User: The target here is an HPt domain-containing protein from an unclassified Treponema, and the binder is a 74-residue minibinder. Which surface of the target does the binder cover?
Target sequence: MTVKEVYEQTNSDYEDAMERLGSEKLISKYLLKFMDLTDYSDMINSIQIKDWDGGFKASHNLKGIALNMSFTELARSGSELCDTMRHGAPKTDISELVSKVSSDYKTIMNILEKYKEEM
Starting binder: MTDAEQRAEFERAAAEARERLAELYEAGNGRHHRLIDFLRWMLDVAQRSGVDDHPDVIAVVRRRIREIERALAQ

Backbone model:
Amino acid sequence: MTVKEVYEQTNSDYEDAMERLGSEKLISKYLLKFMDLTDYSDMINSIQIKDWDGGFKASHNLKGIALNMSFTELARSGSELCDTMRHGAPKTDISELVSKVSSDYKTIMNILEKYKEEM
Amino acid sequence: MTDAEQRAEFERAAAEARERLAELYEAGNGRHHRLIDFLRWMLDVAQRSGVDDHPDVIAVVRRRIREIERALAQ
Repeated sequence: MTVKEVYEQTNSDYEDAMERLGSEKLISKYLLKFMDLTDYSDMINSIQIKDWDGGFKASHNLKGIALNMSFTELARSGSELCDTMRHGAPKTDISELVSKVSSDYKTIMNILEKYKEEM
Repeated sequence: MTDAEQRAEFERAAAEARERLAELYEAGNGRHHRLIDFLRWMLDVAQRSGVDDHPDVIAVVRRRIREIERALAQ
């Protein structure tokens, strides 16, 4: 599996990633580093214990990472979820937003696991 | 070079790069803030992970710093 195929299979912006990081070699290294980041699990754990400040910080970081890696869907869903916790407890039920972020994140992780295995 | 030696070299280079990025942020009045924030992020991620790509990351960060310096000198 190629770097370009990772971006295609995750409905993400390969050309933006190339512009940001400059080469597939460096993108590949940062794809593997993404797999070791804890912001998703920190976000989930914070939400589970109703730590809304922690949830906001972790989702804000996850959104930033998705933008930096040009993961289009995760950047969008992460931004929406992040906004619900900006000022403390969300005013509405966020379970669908959490499911969307989780689905987007897990789609990326599943593809990256295959990418890493084929290296 | 050992992983410990490579990590120490990266920490030295990254500290120098972070200091320069702060200077350039001030000198440009935030003009290049997106690129500066991205370069800081690259360093933060590399610091928390394995050492094998540290030279490549430092090289990219230094090249982009020179781009900012040239843009501000105009």

Reply: It covers a mostly helical face with two characters. One part is greasy: the target's Leu21, Leu26, Tyr30, Leu37, Ile65, Leu67 and Met69, with Asn68 among them. The other is basic: the target's Arg20, Lys25, Lys29 and Lys33. The binder's helix 2 lays Phe38, Trp41, Met42 and Val45 over the greasy part. Its Ser49, in the loop after that helix, and Asp53 and Asp56, in helix 3, face the lysines. Everything said here about structure or binding is computed by a model; none of it is a laboratory result.

User: Start with Ser49Ala, taking the starting design as the template. Ser49 hydrogen-bonds to the target's Lys33, and alanine cannot. Would this mutant bind the target weaker than the template, or stronger?

Reply: Probably neither; the two are predicted to be roughly equal, so the template stays as it is. Ala49 makes only slight contact with the target's Lys29, and the binder's Asp53 no longer rests on that lysine. One inference is that the serine's single hydrogen bond contributes little.

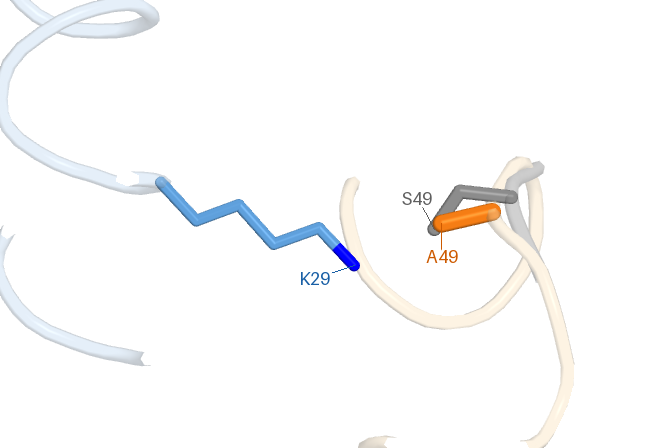
Ser49Ala, with the template laid onto the mutant's pose: old side chain gray, new one orange, and the target's Lys29 blue. The close-ups each come from a single predicted structure, whose polar contacts are dashed; only those that persist from model to model count as bonds in the text.

User: Now two changes together in helix 2: Trp41Gln and Met42Ile. Trp41 covers the target's Tyr30, Asn68 and Met69. Met42 lies on Tyr30 and also bonds to it through its own backbone. What is the effect on the affinity of the binder for the target?

Reply: Predicted affinity decreases, and by a lot. The template is kept. The model doesn't settle on a reliable arrangement for this mutant, so no new contacts can be read. Glutamine is polar and has no aromatic ring, which plausibly suits a greasy surface poorly, but the two changes can't be separated.

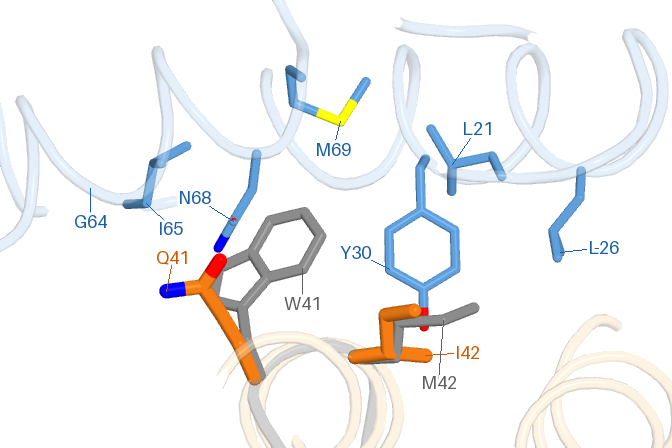
Trp41Gln and Met42Ile, with the mutant laid onto the template's pose, near the target's Leu21, Leu26, Tyr30, Gly64, Ile65, Asn68 and Met69.

User: Back to the loop, with Ser49Asp. The serine has its hydrogen bond to the target's Lys33, and Lys29 is close by. Does this mutant bind the target less or more avidly than the template?

Reply: More avidly, by a large predicted margin, so Asp49 is carried forward into the template. The new side chain forms salt bridges with both Lys29 and Lys33 of the target. Nearby, the binder's Asp53 and Val57 now touch the target's Leu26. The likely reason is charge: an acid placed between two lysines.

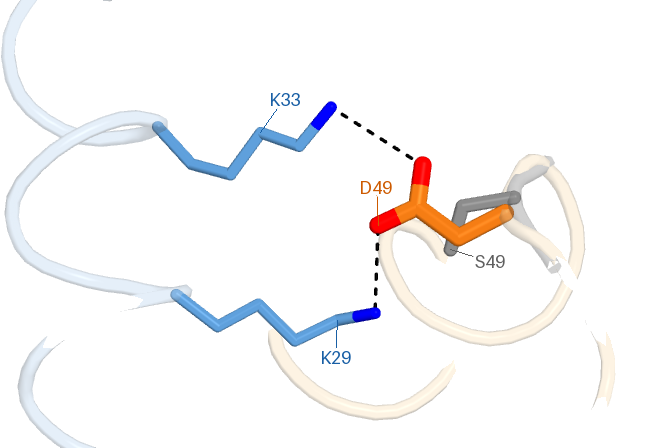
Ser49Asp, with the template laid onto the mutant's pose, beside the target's Lys29 and Lys33.

User: Next, Phe38Met with Arg64Tyr. In the current template Phe38, in helix 2, lies against the target's Leu21, Asn68 and Met69. Arg64, in helix 3, sits near the target's Arg20, positive beside positive. Would the double mutant bind weaker than the template, or stronger?

Reply: Weaker, most likely, and the predicted drop is large. The template is unchanged. Met38 reaches Arg20 and Asn68 but loses Leu21 and Met69. Tyr64 looks useful by itself: it rests on Arg20 and its side chain hydrogen-bonds to the backbone of Glu19. The loss of the aromatic ring at 38 may outweigh that, though the pair doesn't prove it.

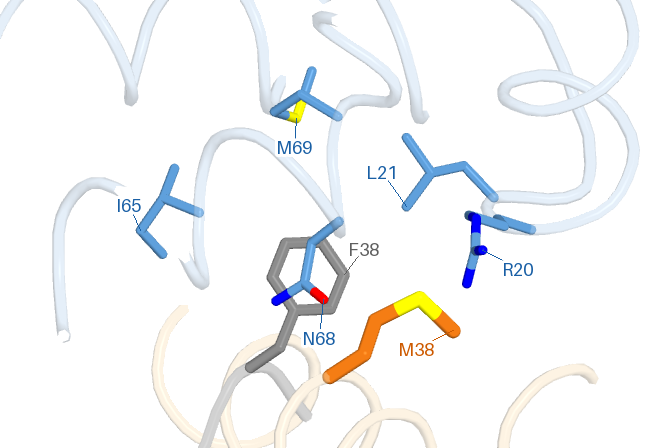
Phe38Met, with the target's Arg20, Leu21, Ile65, Asn68 and Met69.

User: Take Asp52Gln and Arg63Gln together. Asp52, in the loop, only grazes the target's Lys25. Arg63, in helix 3, uses its side chain to hydrogen-bond to the backbone of the target's Glu19 and Arg20. How does the pair affect affinity?

Reply: Affinity is predicted to fall sharply, so the template stands. Neither glutamine keeps a steady contact with the target, and the whole binder shifts. Its Arg34 now pairs with the target's Asp16 and leaves Gly64, while Phe38 loses Met69. Glutamine is shorter than arginine and uncharged, which may explain the lost bonds at 63, but the share of each change is unknown.

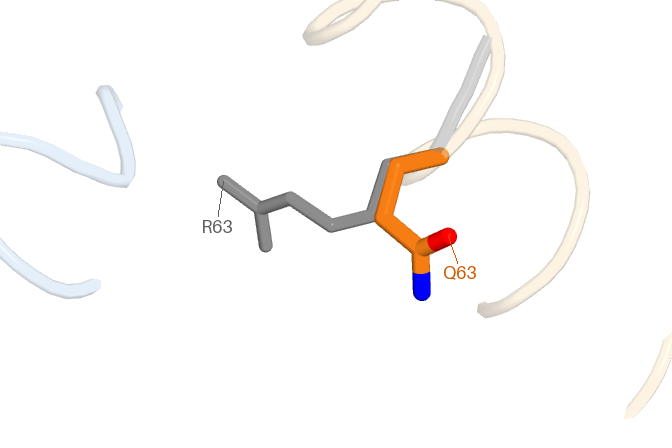
Arg63Gln, with the template laid onto the mutant's pose; no target residue is close enough to be drawn.

User: What about Phe38Ile with Asp49Gln? Phe38 covers the target's Leu21, Asn68 and Met69, and Asp49 holds Lys29 and Lys33 through salt bridges. Is this mutant less or more avid than the template?

Reply: Less avid, by a wide margin in the prediction, and the template is kept. The model finds no dependable pose, so there are no contacts to compare. The mutant gives up both an aromatic ring and a negative charge, and either loss could matter.

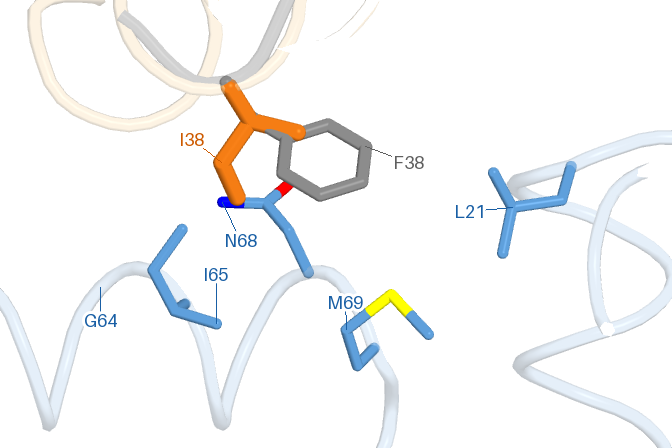
Phe38Ile, with the mutant laid onto the template's pose, near the target's Leu21, Gly64, Ile65, Asn68 and Met69.

User: Now a single change in helix 3, Asp53His. The aspartate forms salt bridges with the target's Lys25 and Lys29 and touches Leu26. Weaker than the template, or stronger?

Reply: Weaker, most likely; the predicted loss is plain rather than large. The template keeps Asp53. His53 still lies against both lysines, but it forms no salt bridge or hydrogen bond with either, and it leaves Leu26. Losing those polar links is the likely cost.

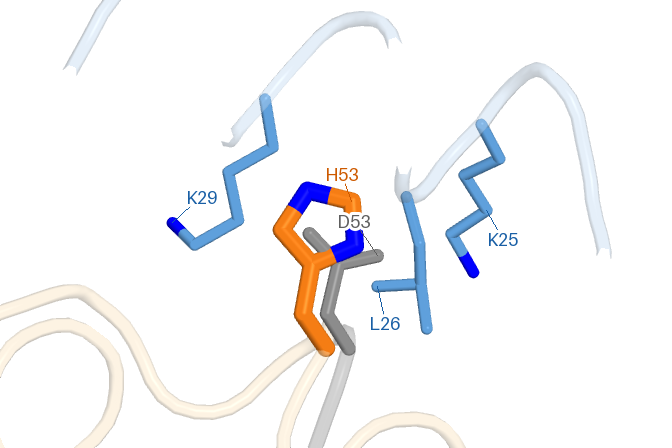
Asp53His, with the target's Lys25, Leu26 and Lys29.

User: Consider Ala22Arg with Arg64Trp. Ala22, in helix 1, has no steady contact with the target, and Arg64 sits close to the like-charged Arg20. What happens to affinity?

Reply: Affinity is predicted to increase, by a clear margin, and both changes join the template. Trp64 lies on Arg20, and its side chain hydrogen-bonds to that residue's backbone. The binder's Phe38 gains contact with Arg20 and Ile65, and Arg34 gains a bond from its backbone to Asn68. Swapping a repulsion for a broad aromatic contact is a plausible reason. Arg22 still touches nothing on the target, so its part is unclear.

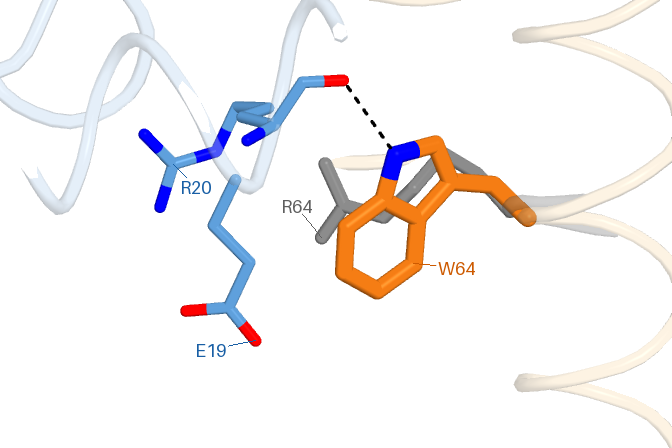
Arg64Trp, with the target's Glu19 and Arg20.

User: Next come Arg34Lys and Val45Met, both in helix 2. Arg34 lies over the target's Gly64 and Leu67, near Lys63, with its backbone bonded to Asn68. Val45 rests on Tyr30 and Lys33. Is the double mutant less or more avid than the template?

Reply: Less avid, and the predicted drop is large, so neither change is kept. Lys34 leaves Leu67 but picks up hydrogen bonds to His60, while Met45 touches the same two residues as valine did. Phe38 also loses Arg20. These contacts don't really account for so large a drop.

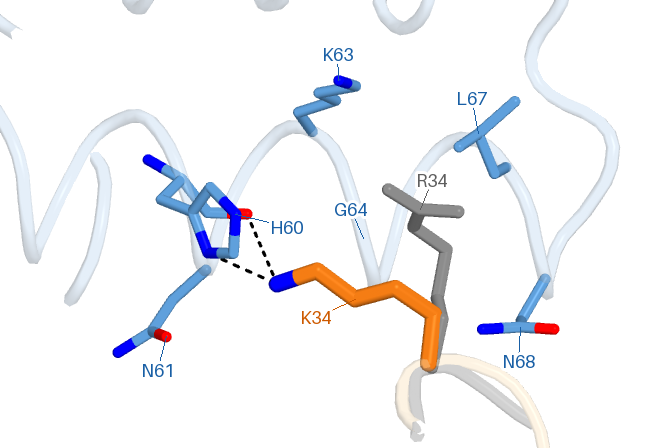
Arg34Lys, with the target's His60, Asn61, Lys63, Gly64, Leu67 and Asn68.

User: Asp53 again, this time as Asp53Asn. The aspartate has its salt bridges to the target's Lys25 and Lys29 and its contact with Leu26. Would asparagine bind weaker, or stronger?

Reply: Probably neither; the prediction puts it level with the template, which stays as it is. Asn53 hydrogen-bonds to Lys25 and still touches Leu26, although the salt bridges are gone, as is the one from Asp49 to Lys33. A polar side chain that keeps a bond to Lys25 may be enough here.

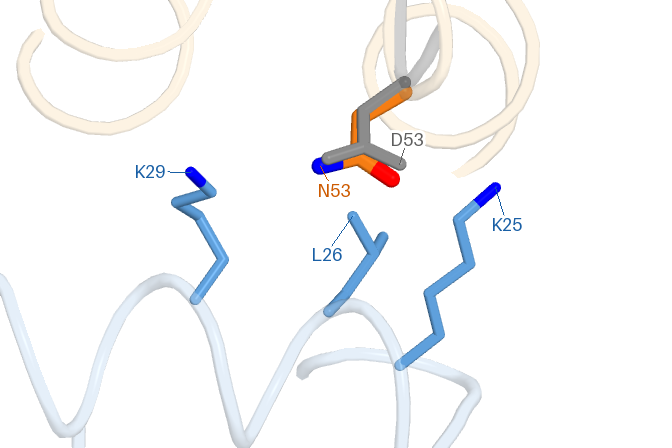
Asp53Asn, with the target's Lys25, Leu26 and Lys29.

User: Try Phe38Ile by itself. In this template Phe38 touches the target's Arg20, Leu21, Ile65, Asn68 and Met69. What does the change do to affinity?

Reply: Affinity is predicted to decrease strongly, and Phe38 stays. Ile38 keeps only Asn68. Nearby, Trp41 loses Ile65 and the backbone of Arg34 loses its bond to Asn68. With nothing else altered, the drop belongs to this change. Isoleucine is greasy too, so the likely shortfall is the size and flatness of the ring.

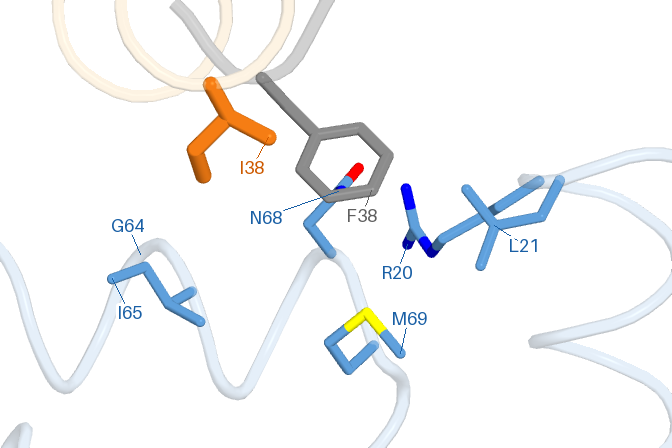
Phe38Ile, with the target's Arg20, Leu21, Gly64, Ile65, Asn68 and Met69.

User: And Asp53Leu, which puts a greasy side chain where the aspartate meets Lys25, Lys29 and Leu26 of the target? Less avid than the template, or more?

Reply: Less avid, by a large predicted margin; the template keeps its aspartate. The binder shifts, Leu53 has no steady contact with the target, and Val60 comes away from Leu21. Leucine can't form a polar bond with the lysines, which probably matters.

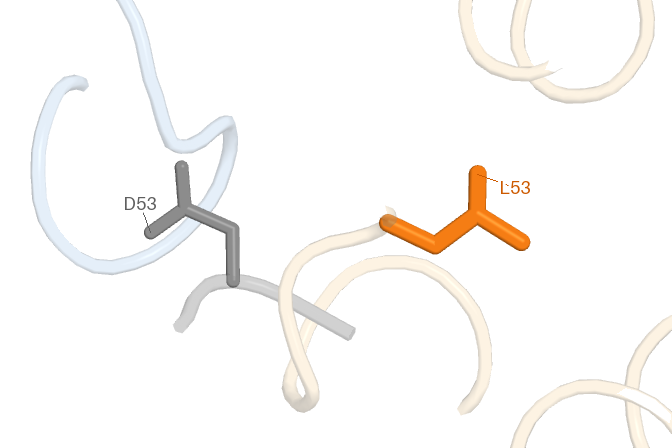
Asp53Leu, with the template laid onto the mutant's pose; no target residue is close enough to be drawn.

User: Two changes at the edges: Leu35Lys in helix 2 and Asp52Leu in the loop. Leu35 just brushes the target's Asn68, and Asp52 just brushes Lys25. Weaker, or stronger?

Reply: Weaker, most likely, with a large predicted loss, so the template is unchanged. Lys35 ends up near the target's Arg20, and Leu52 still only grazes Lys25. Phe38 loses Arg20, Trp41 loses Ile65, and Arg34 loses its backbone bond to Asn68. Repulsion between Lys35 and Arg20 may contribute, but the two changes aren't separated.

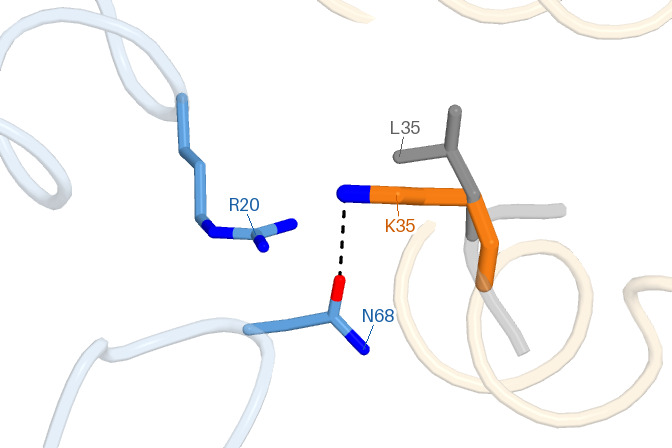
Leu35Lys, with the target's Arg20 and Asn68.

User: Pair Phe38Ile with Trp64Tyr. Phe38 has its five target neighbors, Arg20, Leu21, Ile65, Asn68 and Met69. Trp64 lies on Arg20 and bonds to its backbone. What is the effect on affinity?

Reply: A large decrease is predicted, and the template stands. No trustworthy pose emerges. Since Phe38Ile alone is already predicted to be very costly, it could account for the result, which leaves tyrosine at 64 unjudged.

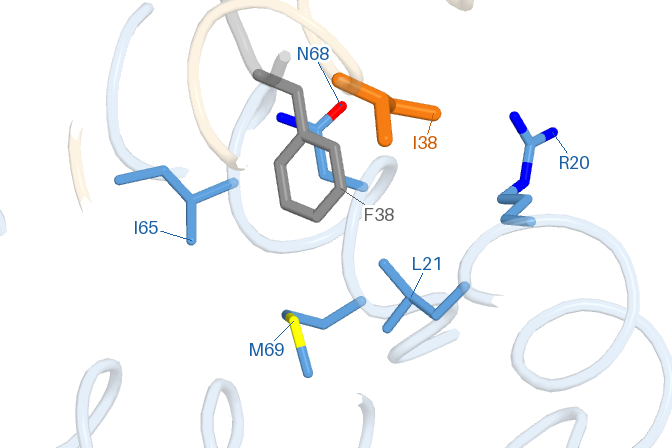
Phe38Ile, with the target's Arg20, Leu21, Ile65, Asn68 and Met69.

User: Met42Gln and Arg63Leu next. Met42 touches the target's Leu21 and Tyr30 and bonds to Tyr30 through its backbone, while Arg63 holds the backbone of Glu19 and Arg20. Less or more avid than the template?

Reply: Much less avid, according to the prediction, so both old residues stay. The model gives no reliable pose. Glutamine brings polarity to a greasy spot, and leucine can't hydrogen-bond through its side chain; either could hurt.

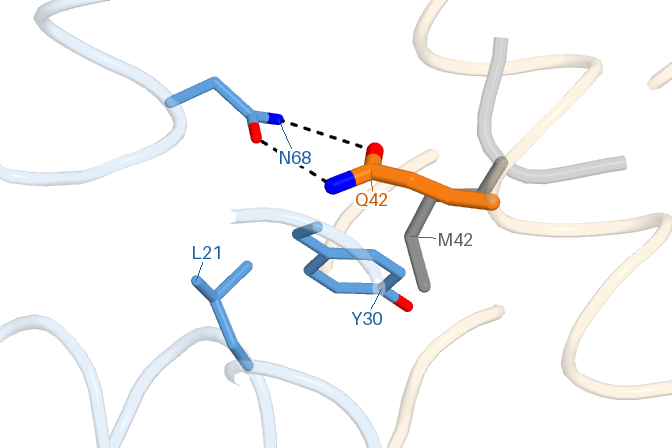
Met42Gln, with the target's Leu21, Tyr30 and Asn68.

User: Val45Trp enlarges a side chain that rests on the target's Tyr30 and Lys33. Does this mutant bind weaker than the template, or stronger?

Reply: Weaker, most likely, and by a large predicted margin; Val45 is retained. Trp45 touches the same two residues, but Phe38 loses Ile65. Perhaps the much bulkier side chain fits poorly here, though the contacts give only a faint hint of that.

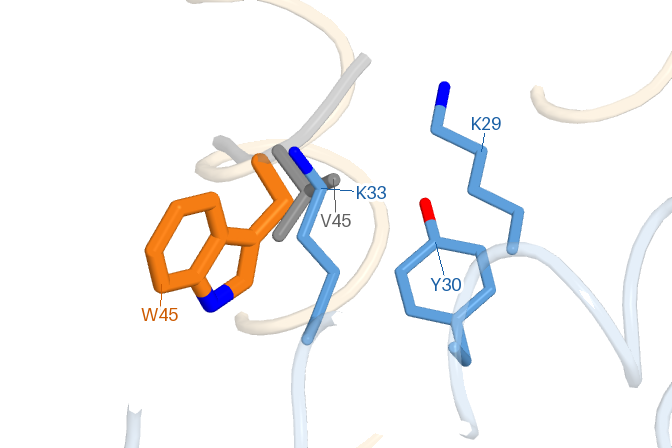
Val45Trp, with the target's Lys29, Tyr30 and Lys33.

User: Now Met42Ser with Arg63Glu, the same two positions as before: Met42 on Leu21 and Tyr30, Arg63 on the backbone of Glu19 and Arg20. How does affinity respond?

Reply: It is predicted to drop sharply, and the template is kept. Again there is no dependable pose to read. Serine is small and polar where methionine is long and greasy, and glutamate reverses the charge at 63. The blame can't be divided.

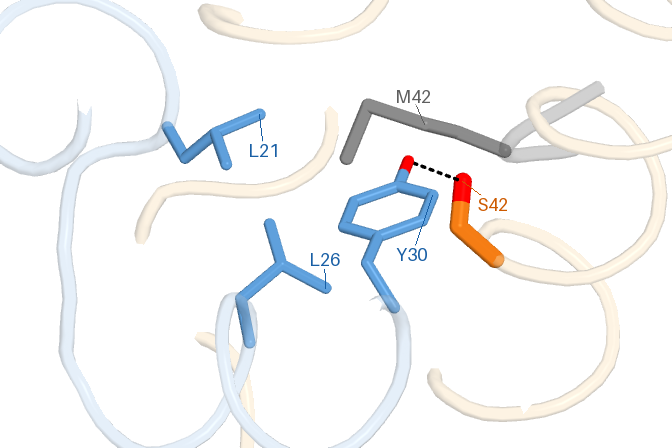
Met42Ser, with the target's Leu21, Leu26 and Tyr30.

User: Phe38Asp, alone, puts a negative charge where the ring covers Arg20, Leu21, Ile65, Asn68 and Met69. Less or more avid than the template?

Reply: Less avid, with a large predicted loss, so Phe38 remains. The model can't place this mutant with confidence. A small charged group among mostly greasy neighbors is the likely problem, even with Arg20 close by.

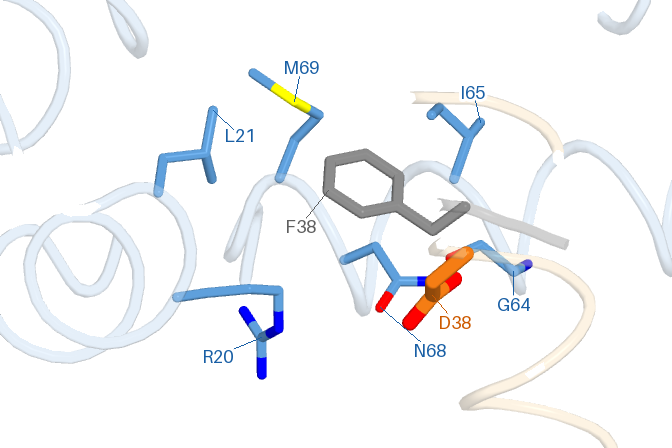
Phe38Asp, with the mutant laid onto the template's pose, near the target's Arg20, Leu21, Gly64, Ile65, Asn68 and Met69.

User: And Phe38Arg with Asp53Ser? Phe38 has the same five neighbors, and Asp53 has its salt bridges to Lys25 and Lys29 and its contact with Leu26. Weaker, or stronger?

Reply: Weaker, most likely, again by a large predicted margin, and the template is unchanged. No reliable pose comes out. Arginine brings a positive charge close to the target's Arg20, a plausible fault, but Asp53Ser may share the blame.

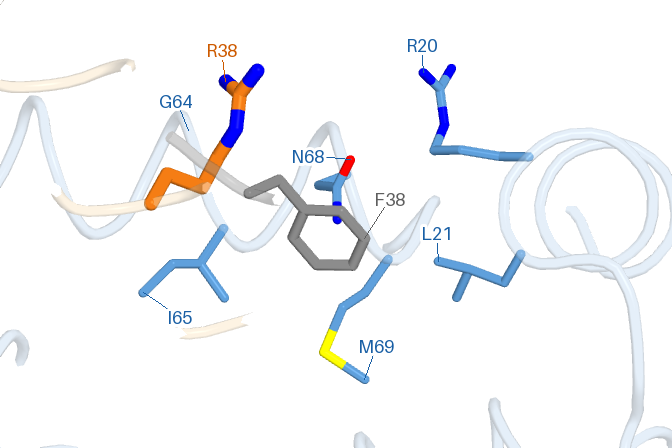
Phe38Arg, with the target's Arg20, Leu21, Gly64, Ile65, Asn68 and Met69.

User: Which design is the best overall, then?

Reply: It is the template as it now stands: the starting design plus Ser49Asp, Ala22Arg and Arg64Trp. It is predicted to bind far more strongly than the start, and its modelled interface is confident.
Final binder: MTDAEQRAEFERAAAEARERLRELYEAGNGRHHRLIDFLRWMLDVAQRDGVDDHPDVIAVVRRWIREIERALAQ

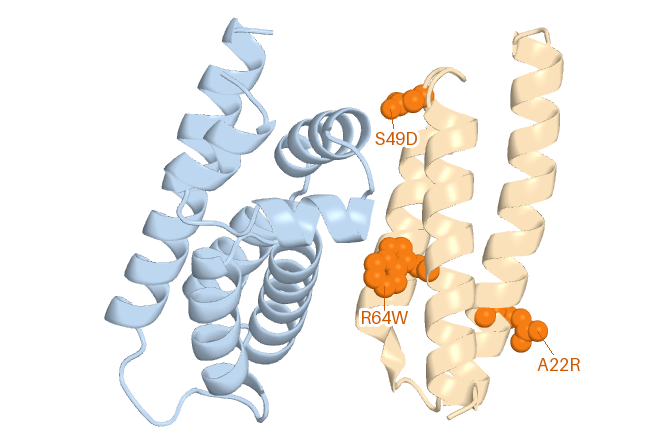
The whole final complex, target pale blue and binder pale orange, with the side chains of Ala22Arg, Ser49Asp and Arg64Trp as orange spheres.

User: What does this target want from a binder?

Reply: The predictions favor a large aromatic side chain at the center of the greasy patch. Phe38 fills that role, and both isoleucine and aspartate fail there as single changes. Beside it, Trp41 and Met42 cover Tyr30, Leu21 and Ile65 of the target. Polar replacements there fared badly, but only in combination with other changes. Val45 seems best left modest in size: tryptophan is predicted to hurt, and methionine was tried only alongside Arg34Lys.

Toward the target's lysines, the predictions favor acids. Asp49, reaching Lys29 and Lys33, gives the clearest gain. At 53, aspartate and asparagine come out level, histidine is worse and leucine much worse, so what counts appears to be a polar bond to Lys25 rather than full charge.

Near the target's Arg20, an aromatic residue at 64 looks better than arginine, though that gain came together with Ala22Arg. Arg63 is probably worth keeping for its bonds to the backbone of Glu19 and Arg20, although it was never changed alone. What to avoid, on these predictions, is a charged or smaller side chain in place of Phe38, a greasy one facing the lysines at 53, and, more tentatively, extra positive charge beside Arg20.